# Antibody Fv design against a DUF7673 domain

The target, a DUF7673 domain-containing protein from Pseudomonadota: MAGIDLDTRAALERLIAVAQGDTGQSRHVADLLLAWINTCESGGFDPTSLWAIDDALVADSLRLITWVARNRVYPDELGYGDTFEALWRQWRAHTPLL

The starting Fv, numbered sequentially along each chain: VH: EVKLEESGGGLVQPGGSMKLSCATSGFTDDLKLTDWVRQSPEKGLEWVAEILSEEFNGATYYAESVKGRFTISRDDSKRRVYLQMNTLRAEDTGIYYCTGGGQFLVPFAYWGQGTLVTVSA VL: DVVMTQTPLSLPVSLGNQASISCRSSQSLLAFNGNALLHWYLQKPGQSPKLLIYKASNRFSGVPDRFSGSGSGTDFTLKISRVEAEDLGVYFCSQDYQAPFTFGSGTKLEIK

Predicted starting complex, target first:
């Protein structure tokens, strides 16, 4: 199991909590997180979405991206499998397309 | 050992109200999602509503045919999920099942025995 | 809405023979990690539905290995390699790819 440092895990958990909400920032953060598990099928992540979220969330997002680039593990290997599938259900299955 | 038990069904007149209850037990973790599914001879199995766990702020979702009339809710301290049904119509008649998700968020993995709701003059 | 079309609607079969049930969706159900969000259920007479196969091909806990599922995209098949008397009932497919979540109309398996 890949080791995730406490600061990166805390950043991930803050991002998850935002994605579980129903705000405009929630959608942008969810798009980032869901890109980690299946970019082609889960929708892509648009980097300009970072312009639309709070600076603290941008910092958390960049920390997570950096960690993922250096560690080839998926969220289920970190214990977040069911959480990410529920995020997919919220933001892909239940969310109407524009 | 996983068990879902519905209650509260019965006969009601059109325009009336009814509240269904689902008792949940035997799950090692809190269910991340719970759904109501109804069954009638005319429409078969029909998804009605879903509620996510408190970690998702208890988000709720409804079939268009019941939106605005039905409210799904949960009380984790009692391990219960509810379906408040208002402004009932004849087409709401059917057996109502409480369902729970399984591992890896497989929907409708566990089903109760169902409770009959009859909407008739 | 995603329409789920099952065939046949009624399937008489002799005990010990193979049965095959088809489910077709009106759009692709392929989602994350290559998983098709298509599931199979059996409703025995007088009972509620029970999950058999999830995500097209995975047997749920306690389901005998004579049940198998296959397919991807829009065309899916449930097979029963050697039908037993306890297998009779109505088989449903369902999708949870896109709300509203929908079910097939059912296939009634009948023992000759």
């Amino acid at each position: 199991m890949a080791g995730i440092d406490l600061d990166t895990r805390a950043a991930l958990e803050r991002l998850i909590a935002v994605a579980q909400g129903d705000t405009g920032q929630s959608r942008h953060v969810a798009d980032l997180l869901l890109a980690w598990i299946n970019t082609c099928e889960s929708g892509g992540f648009d980097p300009t979405s970072l312009w639309a979220i709070d600076d603290a969330l941008v910092a958390d997002s960049l920390r997570l991206i950096t960690w993922v680039a250096r560690n080839r593990v998926y969220p289920d290997e970190l214990g977040y499998g069911d959480t990410f599938e529920a995020l997919w259900r919220q933001w892909r299955a239940h969310t109407p397309l524009l | 050992e996983v068990k879902l038990e519905e209650s509260g069904g019965g006969l009601v007149q059109p325009g009336g109200s009814m509240k269904l209850s689902c008792a949940t037990s035997g799950f090692t973790d809190d269910l991340k999602l719970t759904d109501w599914v109804r069954q009638s001879p005319e429409k078969g199995l029909e998804w009605v509503a879903e509620i996510l766990s408190e970690e998702f702020n208890g988000a709720t979702y409804y079939a268009e045919s019941v939106k605005g009339r039905f409210t799904i809710s949960r009380d984790d301290s009692k391990r219960r999920v509810y379906l408040q049904m208002n402004t009932l119509r004849a087409e709401d008649t059917g057996i109502y099942y409480c369902t729970g998700g399984g591992q890896f968020l497989v929907p409708f993995a566990y089903w109760g025995q169902g409770t009959l709701v009859t909407v008739s003059a | 809405d995603v329409v789920m079309t099952q065939t046949p609607l009624s399937l008489p079969v002799s005990l010990g023979n193979q049965a095959s049930i088809s489910c077709r969706s009106s759009q692709s159900l392929l989602a994350f990690n290559g998983n098709a969000l298509l599931h199979w259920y059996l409703q025995k007479p007088g009972q509620s539905p029970k999950l058999l196969i999830y995500k097209a091909s995975n047997r749920f806990s306690g389901v005998p290995d004579r049940f198998s599922g296959s397919g991807s995209g829009t065309d899916f098949t449930l097979k029963i390699s050697r039908v037993e008397a306890e297998d009779l009932g109505v088989y449903f497919c369902s999708q949870d790819y896109q709300a509203p979540f929908t079910f097939g109309s059912g296939t009634k398996l009948e023992i000759k």

The site comprised target Gln20, Ile37 and a helical stretch from Asp82 to Ala93, along with loop residues Thr39, Glu41, Ser42 and His94. All structures and binding effects here were computed, not measured in a laboratory.

Binder residues are labelled VH or VL, and unlabelled residues belong to the target. Each mutant was made from and compared with the incumbent, the best design so far.

## The Trp88, Arg89 and His94 face

For the VH Glu55Lys, VL Phe32Val mutant, predicted binding was on par with the starting design, which remained the incumbent. VH Glu55 had only grazed Gln20, and the lysine found no stable partner. VL Val32 kept the phenylalanine's contacts with Ile37 and Trp88 but lost Glu85. Gains elsewhere, including a salt bridge from VH Lys32 to Asp82, may have offset the losses.

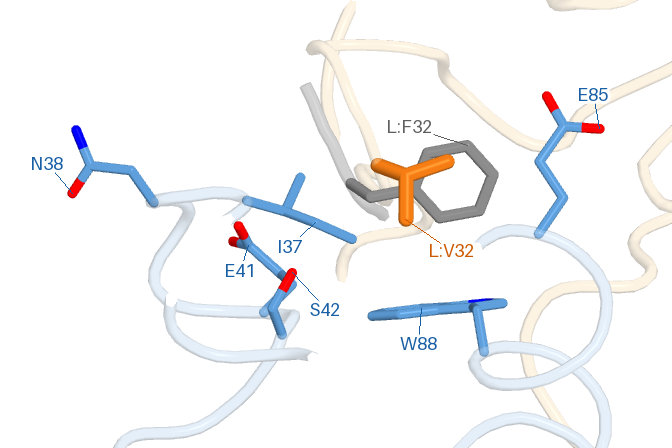
VL Phe32Val near Ile37, Glu85 and Trp88, with the old side chain gray, the new one orange and the target blue. Here and below, any dashes link polar atoms that lie close in one sampled model; the text follows the consensus of the predictions, so the two can differ.

With VH Asp35Gly and VL Phe101Met, predicted affinity was far lower. VH Asp35 had lain at the edge of Arg89, while VL Phe101 had packed against Arg89, Ala93 and His94. The mutant could not be placed reliably on the target. Losing either a nearby negative charge or a flat ring could have unsettled the arginine's surroundings.

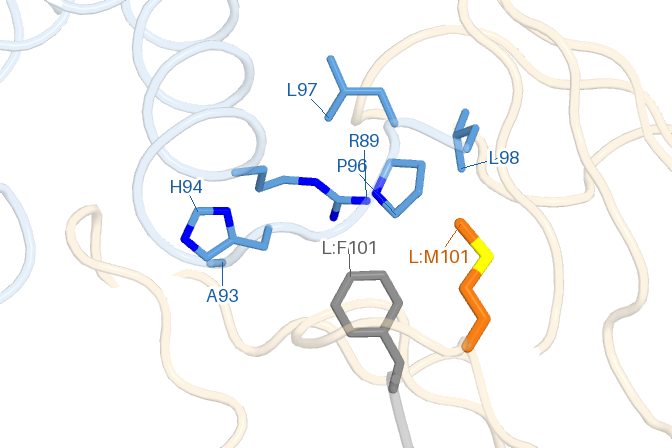
VL Phe101Met beside Arg89, Ala93 and His94.

VL Phe32Ala alone underperformed the incumbent in the prediction. No dependable pose emerged, but a methyl group probably could not cover Ile37 and Trp88 as phenylalanine and valine had.

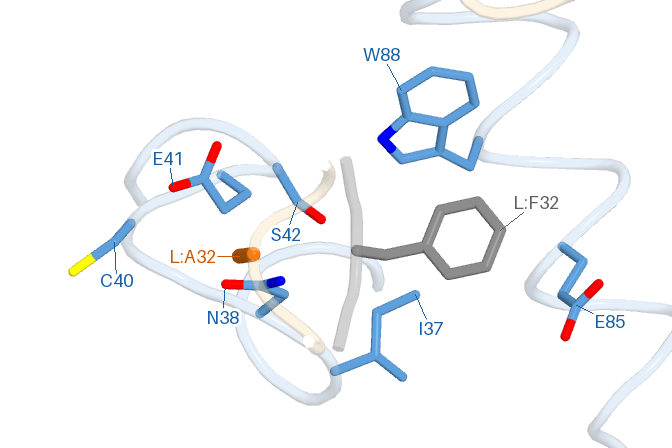
VL Phe32Ala laid onto the incumbent's pose, near Ile37, Glu85 and Trp88.

Introduced together, VL Asp96Gln and VL Ala99Met greatly loosened modelled binding. VL Asp96 had formed a salt bridge with Arg89, which neutral glutamine cannot do. VL Ala99 had sat against His94 with its backbone hydrogen-bonded to that of Ala93, perhaps too close to admit methionine. The new pose was uncertain, and neither effect was isolated.

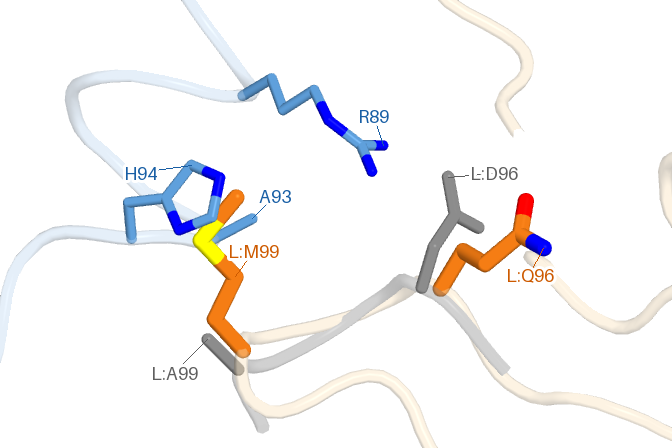
VL Asp96Gln and VL Ala99Met overlaid on the incumbent's pose, with Arg89, Ala93 and His94.

The VH Leu105Ser, VL Phe101Leu form was predicted to grip the target much less tightly. VH Leu105 had rested on Asp82, Glu85 and Ala86. A small polar residue there, combined with loss of the ring beside Arg89 and His94, probably removed packing at two places. The model settled on no clear arrangement.

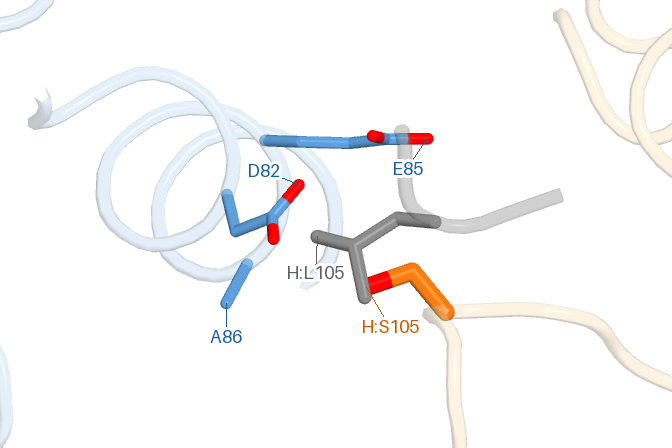
VH Leu105Ser beside Asp82, Glu85 and Ala86.

For VL Phe101Tyr, binding was expected to be weaker than the incumbent's. The mutation kept the ring and added only a hydroxyl, yet left the pose unresolved. The space among Arg89, Ala93 and His94 may have been too snug for that group, or offered it no hydrogen-bond partner.

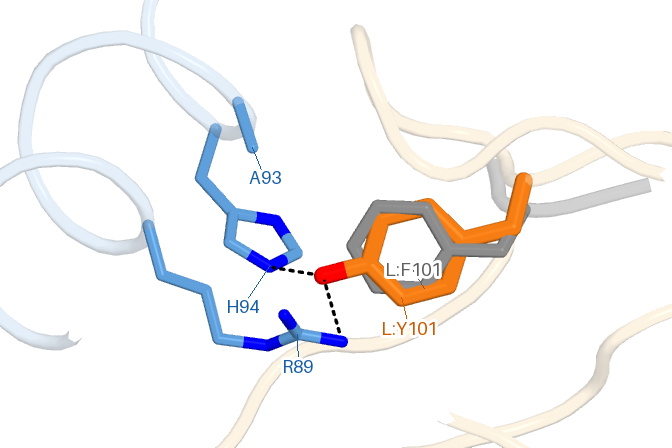
VL Phe101Tyr with Arg89, Ala93 and His94.

Combining VL Asp96Arg with VL Phe101Leu gave far lower computed affinity and no trustworthy pose. A positive charge replaced a salt-bridge partner of Arg89, making repulsion plausible, though the missing ring could also have contributed.

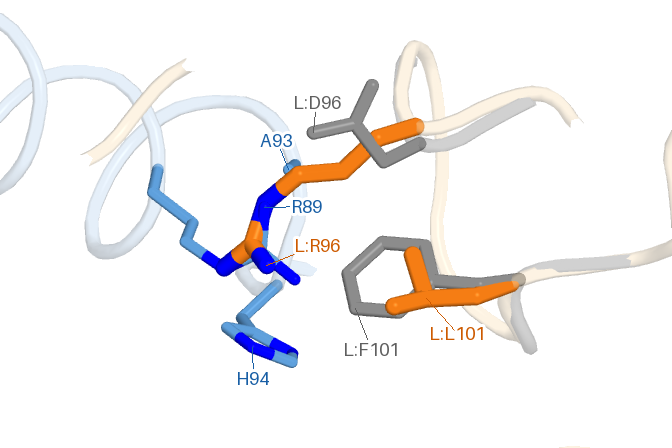
VL Asp96Arg and VL Phe101Leu superimposed on the incumbent's pose, near Arg89, Ala93 and His94.

## CDR-H2 and CDR-H3 along the helix

The VH Glu50Met, VH Phe56Val mutant fell far short of the incumbent in predicted binding. VH Glu50 had made both a salt bridge to Arg89 and a hydrogen bond to His94, roles that methionine is poorly suited to fill. VH Phe56 had spanned Gln20, Ala86 and Leu87, probably beyond valine's reach. No reliable complex was obtained.

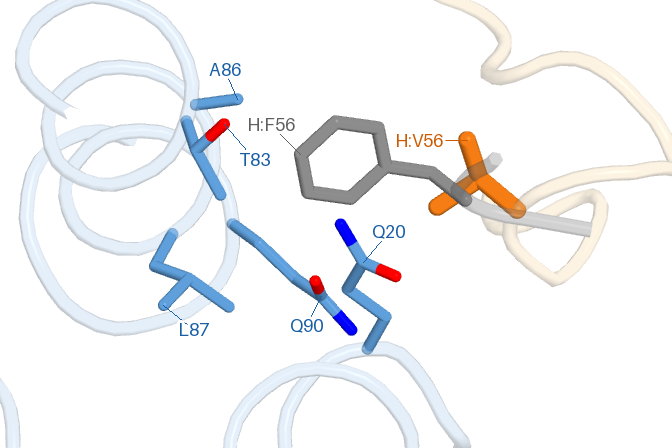
VH Phe56Val near Gln20, Ala86 and Leu87.

Together, VH Phe104Ile and VL Ala99Ser tightened modelled binding, and this mutant became the incumbent. VH Phe104 had only brushed Asp82 and Glu85, whereas isoleucine packed against Glu85, Ala86 and Arg89. VL Ser99 preserved the backbone bond to Ala93 and the contact with His94. Elsewhere, VH Lys32 gained a salt bridge to Asp82, VL Lys55 lost one to Glu85, and VH Glu55 came near the like-charged Asp82. A closer fit of the branched side chain to the helix was a plausible cause, but neither mutation was tried alone.

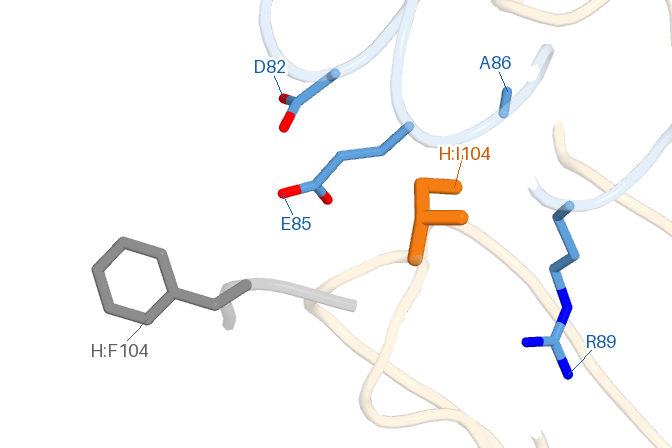
VH Phe104Ile with Asp82, Glu85, Ala86 and Arg89, the old binder laid onto the new pose.

## The light-chain loops, from Glu41 to Ala93

The VL Leu30Val form was predicted to hold the target more tightly and took over as incumbent. Leucine had packed against Glu41, which valine scarcely reached. Two hydrogen bonds appeared, from VL Tyr97 to Glu41 and from VL Ser99 to His94. Shortening the nonpolar side chain may have freed the carboxylate to meet a polar partner.

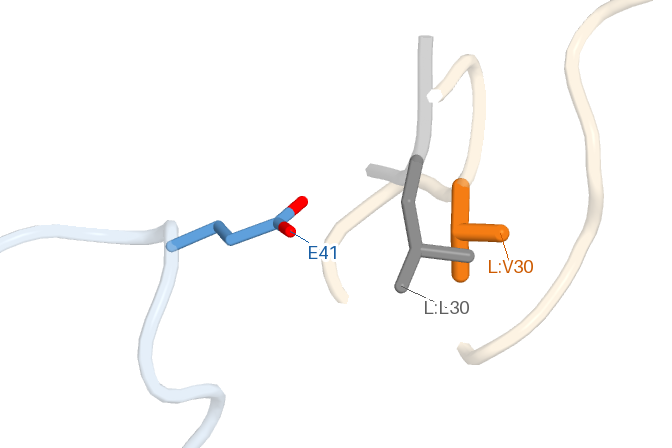
VL Leu30Val beside Glu41.

For VL Lys55Leu with VL Gln98Leu, expected binding was much weaker. By then VL Lys55 had no lasting target contact and VL Gln98 only skimmed Ala93. The mutant's pose was undetermined, and such sparse contacts did not explain the drop.

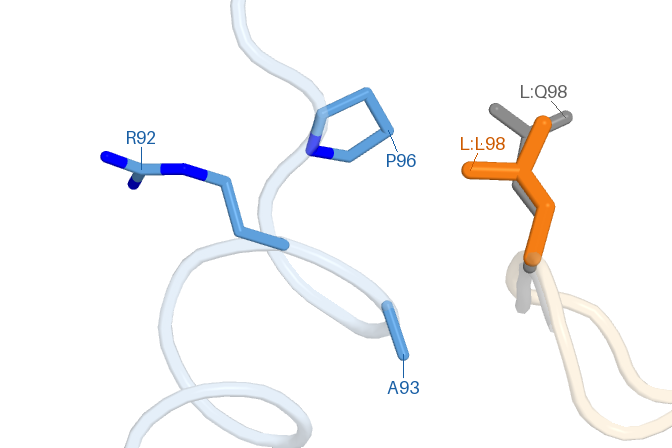
VL Gln98Leu placed on the incumbent's pose, near Arg92, Ala93 and Pro96.

With VL Phe32Asp and VL Phe101Ala, computed affinity was far lower, and the model offered no credible placement. One ring had covered Ile37, Thr39, Glu85 and Trp88, and the other Arg89 and His94. Besides removing both, the pair put an acid near Glu41 and Glu85, where it would probably be repelled.

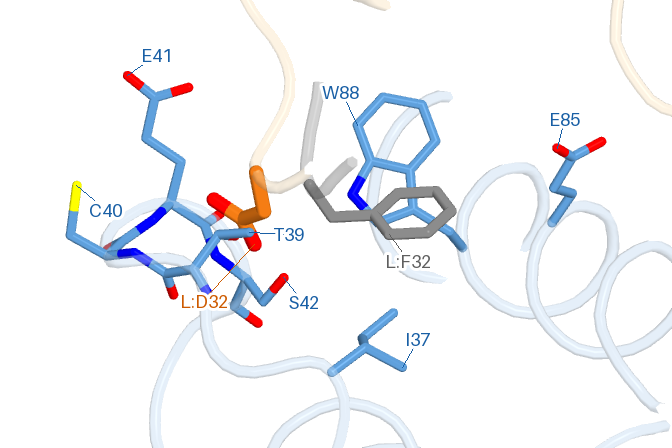
VL Phe32Asp laid onto the incumbent's pose, among Ile37, Thr39, Glu41, Glu85 and Trp88.

## The side chains flanking Arg89 and Trp88

VH Pro107Met performed far worse than the incumbent in the prediction. Methionine still packed on Arg89, but the salt bridge from VH Lys32 to Asp82 disappeared, and VH Phe56 traded Asp82 and Thr83 for Gln20 and Leu87. Proline's constrained backbone may have held CDR-H3 in a shape that supported the wider interface.

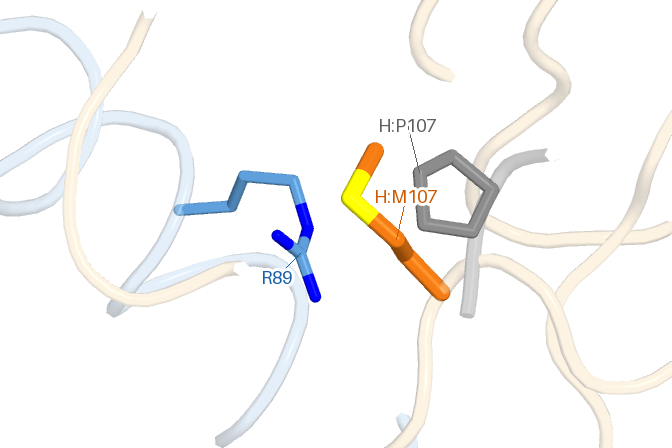
VH Pro107Met beside Arg89.

The VH Leu33Gly mutation sharply loosened predicted binding, leaving no well-defined pose. Leucine had packed against Arg89. Glycine removed that nonpolar cover and may also have made CDR-H1 more flexible.

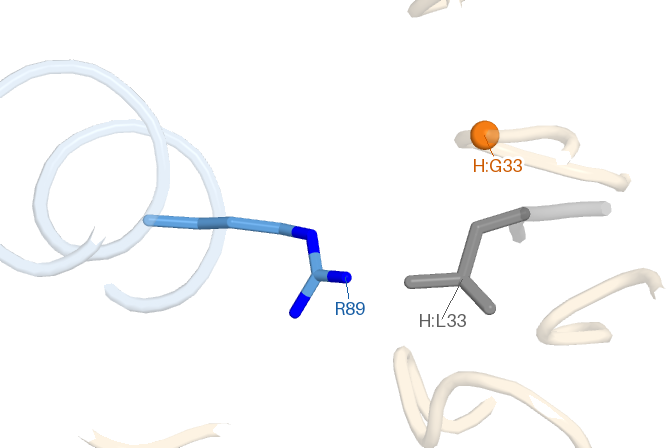
VH Leu33Gly beside Arg89.

The VL Phe32Ser, VL Tyr97Trp form had a much weaker modelled grip on the target. The pose shifted, and VL Ser32 hydrogen-bonded to the Cys40 backbone instead of covering Ile37 and Trp88. VL Trp97 packed on Glu41 and Trp88 but lacked the tyrosine's hydrogen bond to Glu41. New contacts, including a salt bridge from VH Asp35 to Arg89, apparently did not make up for these losses or for that of the bridge to Asp82.

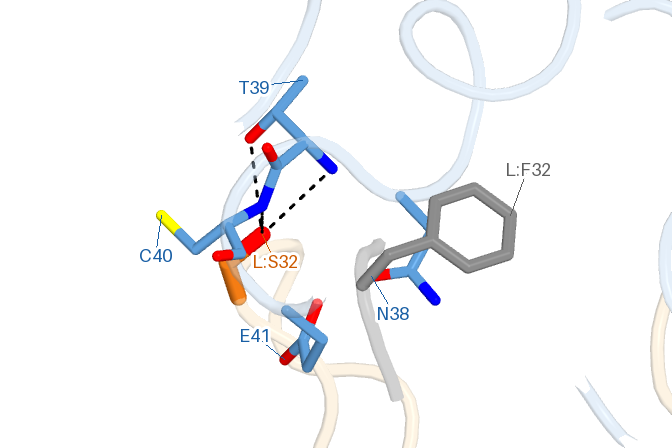
VL Phe32Ser near Thr39, Cys40 and Glu41, with the old binder laid onto the new pose.

## The interface as a whole

The best design carried VH Phe104Ile, VL Ala99Ser and VL Leu30Val. Its predicted binding was far better than the starting design's, with moderate confidence in the modelled interface.

The final sequences: VH: EVKLEESGGGLVQPGGSMKLSCATSGFTDDLKLTDWVRQSPEKGLEWVAEILSEEFNGATYYAESVKGRFTISRDDSKRRVYLQMNTLRAEDTGIYYCTGGGQILVPFAYWGQGTLVTVSA VL: DVVMTQTPLSLPVSLGNQASISCRSSQSLVAFNGNALLHWYLQKPGQSPKLLIYKASNRFSGVPDRFSGSGSGTDFTLKISRVEAEDLGVYFCSQDYQSPFTFGSGTKLEIK

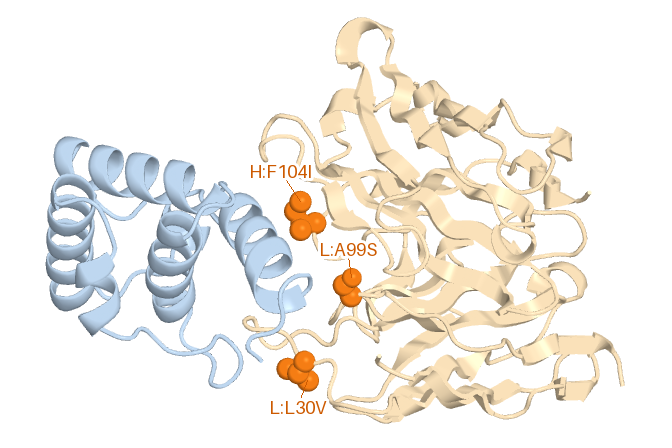
The final complex, with the target pale blue, the binder pale orange and the side chains that differ from the start as orange spheres.

The predictions favored enclosing Arg89 with acids, VH Glu50 and VL Asp96, and with nonpolar side chains, VH Leu33, VH Ile104, VH Pro107 and VL Phe101. The evidence was most direct for VH Leu33, VH Pro107 and VL Phe101, where single mutations each hurt. The acids were only ever replaced alongside another mutation.

At Ile37 and Trp88, the predictions favored a hydrophobic residue at VL 32, with phenylalanine retained and valine tolerated in one pairing. At Glu41, they preferred the shorter VL Val30, with VL Tyr97 supplying a hydrogen bond. The best model also paired Asp82 with VH Lys32, laid VH Phe56 and VH Leu105 along the helix, and fitted the small VL Ser99 against Ala93 and His94.

On these predictions, the changes to avoid were neutralizing or reversing the acids at Arg89, stripping its nonpolar cover, replacing VH Pro107, putting alanine or a polar residue at VL 32, and altering VL Phe101, even by a single hydroxyl.